# Nanobody substitutions at the interface with an X8 domain-containing protein

The target was an X8 domain-containing protein from Asteraceae.

Target sequence: MESRSLSLCFFSFLIVCSIYVEGKEWCVAQTHVSEERLIQFMNDKCLYIDCRPITWGGSCYEPNTVQNHASYAIDLNFRVNGECDPSFATIAVTDPSFRSCVYP

Starting nanobody, numbered sequentially along the chain: QWQLVESGGGLVQAGGSLRLSCTASGFTFSKYGMGWYRQTAGNEREWVAFIIYELMTNYADSVKGRFTISRDNAKNTVYLQMNSLKPEDTAVYYCAAAEYGEDGPEHWGQGTPVTVSS

In silico complex, binder last:
Amino acid sequence: MESRSLSLCFFSFLIVCSIYVEGKEWCVAQTHVSEERLIQFMNDKCLYIDCRPITWGGSCYEPNTVQNHASYAIDLNFRVNGECDPSFATIAVTDPSFRSCVYP
Amino acid sequence: QWQLVESGGGLVQAGGSLRLSCTASGFTFSKYGMGWYRQTAGNEREWVAFIIYELMTNYADSVKGRFTISRDNAKNTVYLQMNSLKPEDTAVYYCAAAEYGEDGPEHWGQGTPVTVSS
């Protein structure tokens, strides 16, 4: 059963029914991290996760920057492996997707 | 000034293998993705393979499983290993850096011709 089941809503006759729909979280790259660190992350992880969206012709290739590509790969790794390392990444609660680039 | 120089093309029989190289200068090679393209007479260049950073690769469907792109950032060089070659792979092969204008890459090599005989 999902954590947002209606049985939770009626615990106190409604008033405690200010339940939020469970919000999705993403993991994205921080803006102050060196490109070398971000490139190393992608080299390590893209052996095991599908980084094709950040290659040429992919939906997340543009803008063609290390920051953009790493941020997508960080989120993909977060989705697959549950990791979000605060030394170079951070949790986002607002969907970071843009244009054709959909963060999983 | 950005320069890209392809080499390694030639004549090969169908089923054979060939390894193309492209040496780059004039920019920070490791920062950019690199791609291989090919062109037959009377047609536009078609994309073949792409590598970004060291390991993130993508291929055109017509070459998947037969071609492998790789790079050596210490040598400013990108490679295309072409195996199980077919006559339809006959083309002039170009490398390009992933620095794009409106119509695709702005920086190309002169090309290296590959002929696959049946």

All structures and binding outcomes below are computed predictions, untested by experiment.

## CDR2 and the surface around target Asn43

The first trial put glycine in place of Glu54 and isoleucine in place of Met56, both in the binder's CDR2 loop, and predicted binding was essentially unchanged. Neither the starting nanobody nor the variant could be placed reliably on the target, so there were no contacts to compare. The starting design remained the parent sequence, the one on which the next substitutions were made.

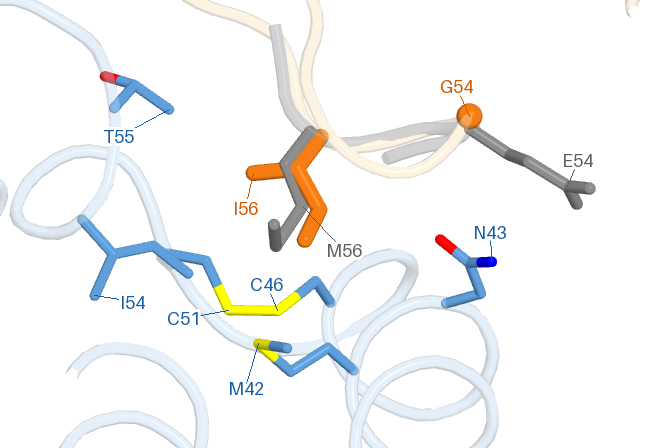
Glycine in place of Glu54 and isoleucine in place of Met56 near target Met42, Asn43, Cys46 and Ile54, with old side chains in gray, new ones in orange and target residues in blue. Only one of the repeated predictions is pictured each time, with dashes for its possible hydrogen bonds; the text counts only contacts that most of the models share.

With arginine in place of Leu55 and leucine in place of Met56, the nanobody was predicted to bind far more tightly. It now adopted a well-defined position, in which binder Arg55 formed a hydrogen bond to the backbone of target Asn43 and binder Leu56 rested against target Cys46 and Ile54. A hydrogen bond beside a nonpolar contact plausibly helped to locate the loop on this helical surface, although the gain could not be divided between the substitutions. Both were carried forward in the new parent sequence.

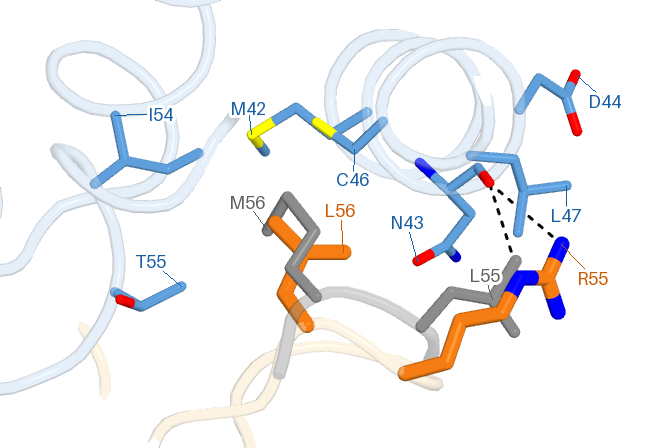
Arginine in place of Leu55 and leucine in place of Met56, with target Asn43, Asp44, Cys46, Leu47 and Ile54.

Glycine in place of Leu56 had a large negative predicted effect. The leucine had covered target Cys46 and Ile54, and without it the binder again lacked a reliable placement. Glycine offers no side chain to a hydrophobic patch and also makes a loop more flexible, either of which could explain the loss. The parent sequence kept Leu56.

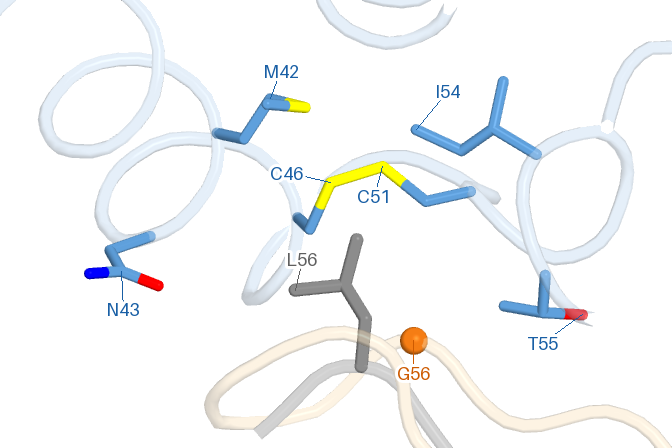
Glycine in place of Leu56, with target Met42, Cys46, Cys51 and Ile54.

Asparagine in place of the binder's Glu54 made predicted binding weaker. The glutamate had been hydrogen-bonded to target Asn43 through its backbone as well as its side chain, whereas the asparagine only grazed that residue. In CDR3, binder Pro105 also lost its contact with target Trp56. The shorter side chain may have been unable to maintain the same bonding geometry, and the substitution was not kept.

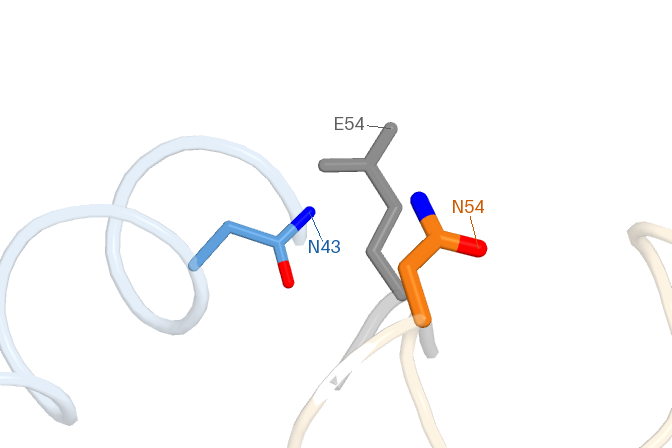
Asparagine in place of Glu54, beside target Asn43.

## The surroundings of target Trp56

The next trial put isoleucine in place of Gly104 in the binder's CDR3, and the predicted effect was positive. Like the glycine, the isoleucine made only marginal contact with target Trp56, so direct packing did not explain the result. However, the neighboring binder residue, Asp103, gained a hydrogen bond from its backbone to target Tyr61. A branched residue restricts the backbone much more than glycine does, and may have favored a loop shape that allowed this bond. Ile104 became part of the parent sequence.

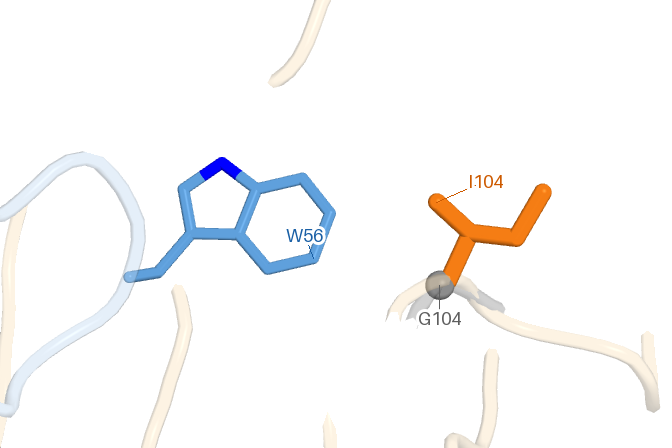
Isoleucine in place of Gly104, beside target Trp56.

A variant with valine in place of Phe50 in CDR2 and methionine in place of Ile104 was predicted to bind more weakly. Val50 still lay against target Trp56, as the phenylalanine had, while Met104 made no consistent contact with the target. Binder Asn58 gained packing against target Arg52 and Thr55 but lost its hydrogen bond to the backbone of target Trp56. Also lost were the contact of binder Tyr100 with target Val66 and the bond from binder Asp103 to target Tyr61. Either a smaller surface against the tryptophan or a looser CDR3 could have been responsible. Neither substitution was retained.

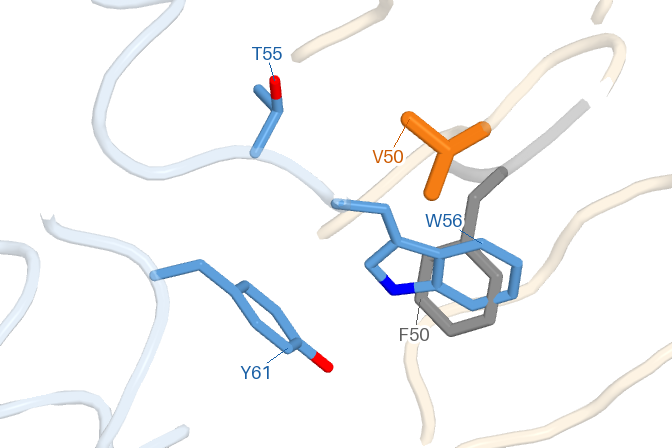
Valine in place of Phe50, with target Thr55, Trp56 and Tyr61.

## CDR3 and the target loop around Asn64

Predicted binding was much weaker with glycine in place of the binder's Asp103. Besides its backbone bond to target Tyr61, the aspartate had packed against target Glu62, despite their shared negative charge, and formed a hydrogen bond to the backbone of target Asn64. Glycine merely brushed these residues and target Trp56. Binder Arg55 gained contact with target Asn43 and a salt bridge to target Asp44, but this evidently did not compensate. The aspartate's hydrogen bonds appeared to be worth more than any relief of charge repulsion, and Asp103 stayed.

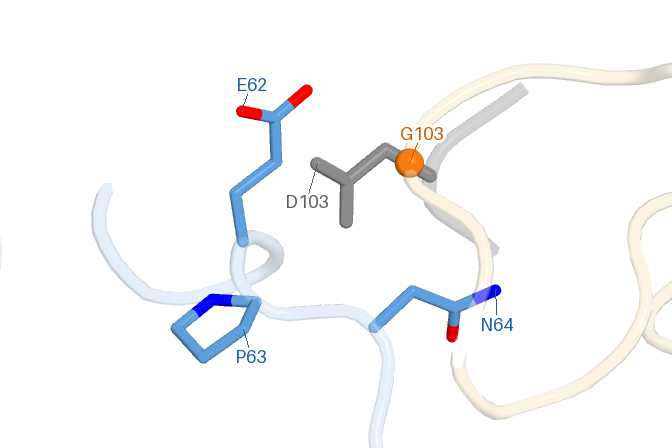
Glycine in place of Asp103, with target Glu62, Pro63 and Asn64.

Leucine in place of Glu102, one position earlier in CDR3, had a negative predicted effect. The backbone of Glu102 had been hydrogen-bonded to target Asn64, whereas the leucine had no lasting contact with the target. Because the lost bond involved the main chain, the leucine probably acted indirectly by shifting the loop, while its nonpolar side chain found no partner. The parent sequence was unchanged.

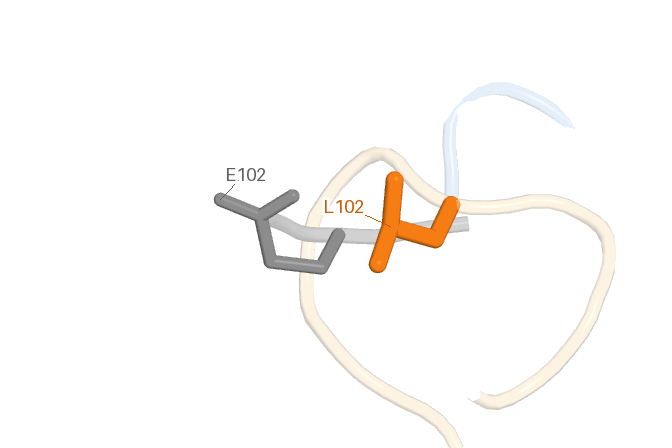
Leucine in place of Glu102, with no target residue near enough to be drawn.

With histidine in place of Tyr100, the binder was predicted to bind far more weakly. The tyrosine had lain against target Val66, and the histidine exchanged this contact for a hydrogen bond from its backbone to target Asn64. Meanwhile, binder Gly101 and Glu102 lost their backbone bonds to target Asn64, and binder Asp103 lost its bond to target Tyr61. This suggested that the larger, more hydrophobic tyrosine ring held the following stretch of CDR3 in register with the target loop. Tyr100 was retained.

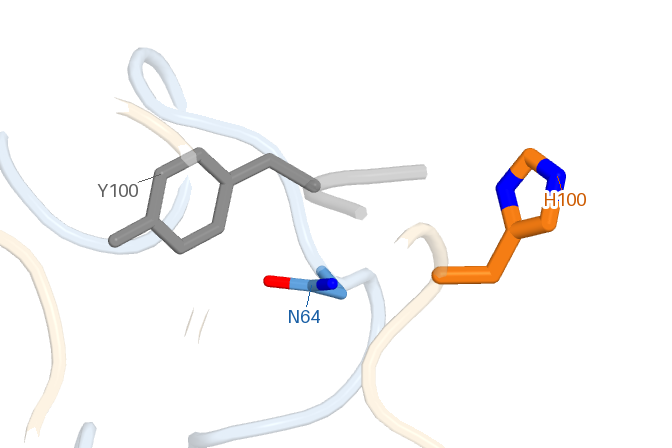
Histidine in place of Tyr100 near target Asn64, with the previous binder superimposed on the new pose.

Combining arginine in place of Glu54 in CDR2 with threonine in place of Glu102 in CDR3 gave weaker predicted binding. Contacts at the substituted positions were preserved: residue 54 still touched target Asn43 and bonded to it through its backbone, and residue 102 kept its backbone bond to target Asn64. Elsewhere, binder Tyr53 lost contact with target Val66, binder Leu56 traded target Cys46 for Cys51, and binder Phe50 gained contact with target Tyr61. These rearrangements did not clearly explain the result or implicate either substitution alone. Both were dropped.

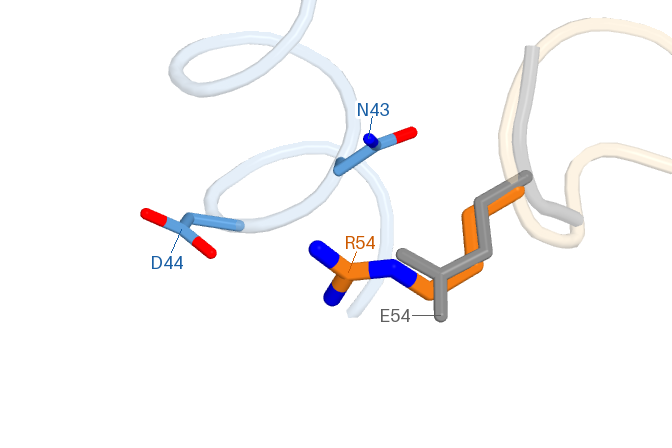
Arginine in place of Glu54, with target Asn43 and Asp44.

For lysine in place of the binder's Asp103, the predicted effect was strongly negative. A positive charge might seem a better neighbor for target Glu62, but the lysine only rested against it and formed no salt bridge. The aspartate's hydrogen bonds to target Tyr61 and Asn64 disappeared. A likely reason is that the lysine side chain cannot accept a hydrogen bond from a backbone amide as a carboxylate can. The substitution was not carried forward.

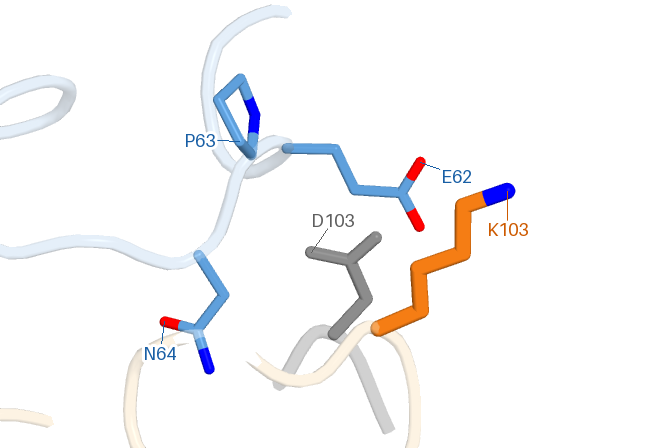
Lysine in place of Asp103, with target Glu62, Pro63 and Asn64.

Valine in place of Asp103 also left predicted binding far weaker. It preserved the contact with target Glu62 but not the hydrogen bonds, and new packing between binder Phe50 and target Tyr61 did not offset the loss. Valine is close to aspartate in size, so together with the glycine and lysine results this pointed to a need for a hydrogen-bond acceptor facing the backbone of target Asn64. The parent sequence again kept its aspartate.

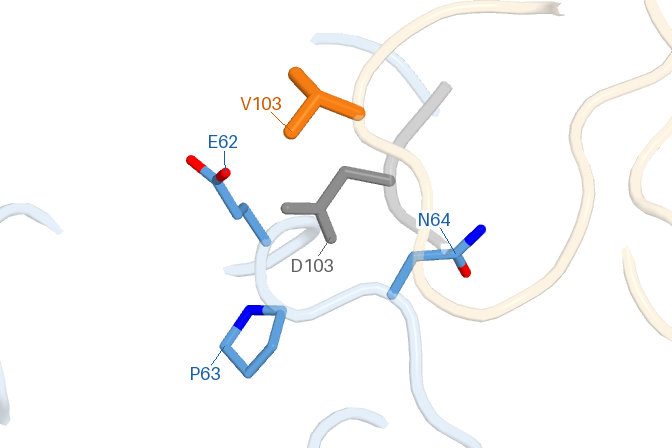
Valine in place of Asp103, with target Glu62, Pro63 and Asn64.

## CDR2 and the target helices

Isoleucine in place of the binder's Leu56 made predicted binding stronger. Leucine had reached target Cys46 and Ile54, and isoleucine extended this contact to target Met42 and Cys51. Nearby, binder Arg55 gained packing against target Asn43, as did binder Asn58 against target Arg52. Since leucine and isoleucine are isomers, the benefit probably came from shape, with branching closer to the backbone fitting this nonpolar patch better. Ile56 entered the parent sequence. The same residue had brought no gain alongside Gly54 and Leu55 in the first trial, so its value seemed to depend on the surrounding sequence.

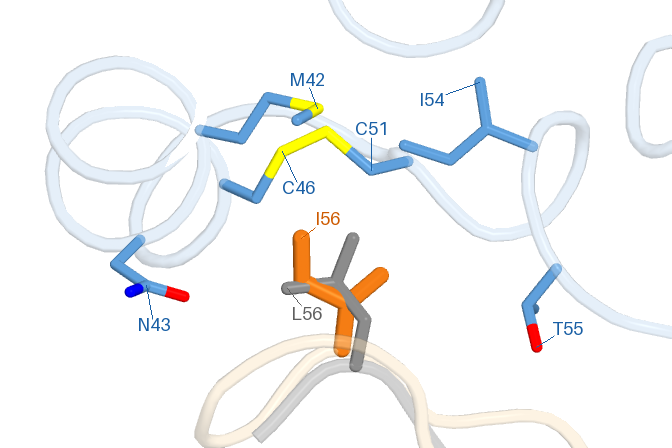
Isoleucine in place of Leu56, with target Met42, Cys46, Cys51 and Ile54.

A binder with methionine in place of Arg55 was predicted to bind more weakly. Arginine had lain along target Asn43 and Leu47 while forming a hydrogen bond to the Asn43 backbone. Methionine touched target Cys46 and Leu47 but no longer engaged Asn43. Its side chain is long enough to pack here but has no hydrogen-bond donor, which may account for the difference. Arg55 remained.

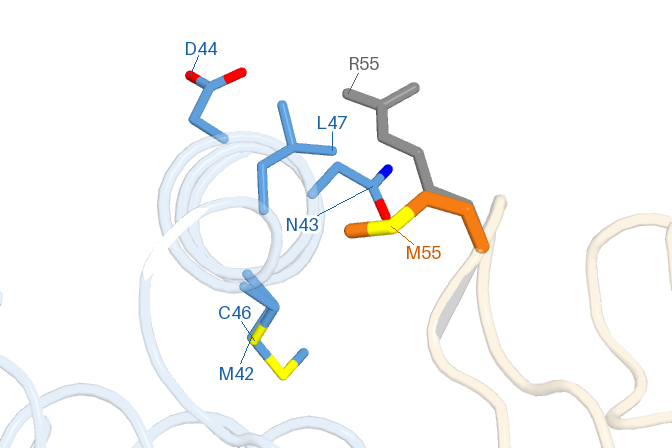
Methionine in place of Arg55, with target Asn43, Cys46 and Leu47.

Leucine in place of Tyr53, together with glutamine in place of Ile56, had a large negative predicted effect. Binder Tyr53 had sat among target Ile39, Met42, Val66 and His69 and formed a hydrogen bond to His69, whereas leucine reached only Met42. Binder Gln56 still touched target Cys46 and Cys51 and bonded to the Cys46 backbone, but gave up target Met42 and Ile54. Binder Arg55 lost its hold on target Asn43, and framework Tyr37 separated from target Trp56, although binder Tyr100 gained contact with target Asn64 and Thr65. Reduced nonpolar packing at either substituted position could have contributed, and neither change was kept.

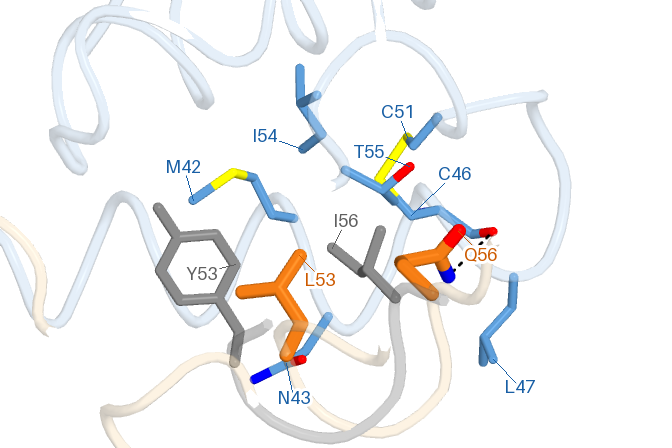
Leucine in place of Tyr53 and glutamine in place of Ile56, with target Met42, Cys46, Cys51 and Ile54.

With leucine in place of Ile52 and arginine in place of Tyr53, predicted binding was much weaker. In the parent sequence, Ile52 had rested on target Ile54 and Thr55, and Tyr53 had occupied the site beside target Met42 and His69. The variant could not be positioned with any certainty. Introducing a charge into the tyrosine's largely nonpolar site was a plausible cause, but the altered branching at position 52 was not tested separately. The variant was set aside.

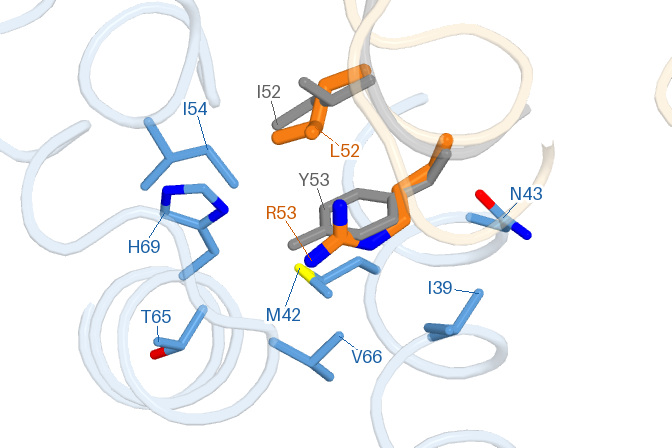
Leucine in place of Ile52 and arginine in place of Tyr53, with target Ile39, Met42, Ile54, Val66 and His69.

## The whole interface

The best design overall carried arginine in place of Leu55, isoleucine in place of Met56 and isoleucine in place of Gly104. It had a confidently modelled interface and was predicted to bind far more tightly than the starting nanobody.

Final sequence: QWQLVESGGGLVQAGGSLRLSCTASGFTFSKYGMGWYRQTAGNEREWVAFIIYERITNYADSVKGRFTISRDNAKNTVYLQMNSLKPEDTAVYYCAAAEYGEDIPEHWGQGTPVTVSS

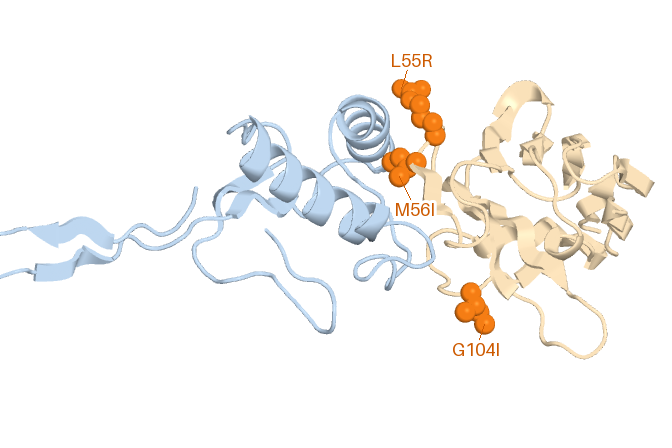
The final complex, with the target in pale blue, the binder in pale orange and the side chains that differ from the start as orange spheres.

Against the target helices, the predictions favored a CDR2 that combined close nonpolar packing with hydrogen bonds. Position 56 was best served by isoleucine on the patch formed by target Met42, Cys46, Cys51 and Ile54, while binder Glu54 and Arg55 supplied long polar side chains at target Asn43. Aromatic residues at binder positions 50 and 53 and isoleucine at 52 also appeared worth keeping, although each was changed only alongside another residue. Binder Phe50 joined Tyr37, Trp47 and Pro105 around target Trp56.

In CDR3, the predictions favored tyrosine at 100 against target Val66, glutamate at 102, and aspartate at 103 for hydrogen bonding to target Tyr61 and Asn64. Isoleucine was preferred at 104, possibly for its effect on loop shape. They argued against glycine at 56 or 103, asparagine at 54, methionine at 55, histidine at 100 and leucine at 102, and against trading the hydrogen bonds of Asp103 for a nonpolar side chain or an apparently complementary charge.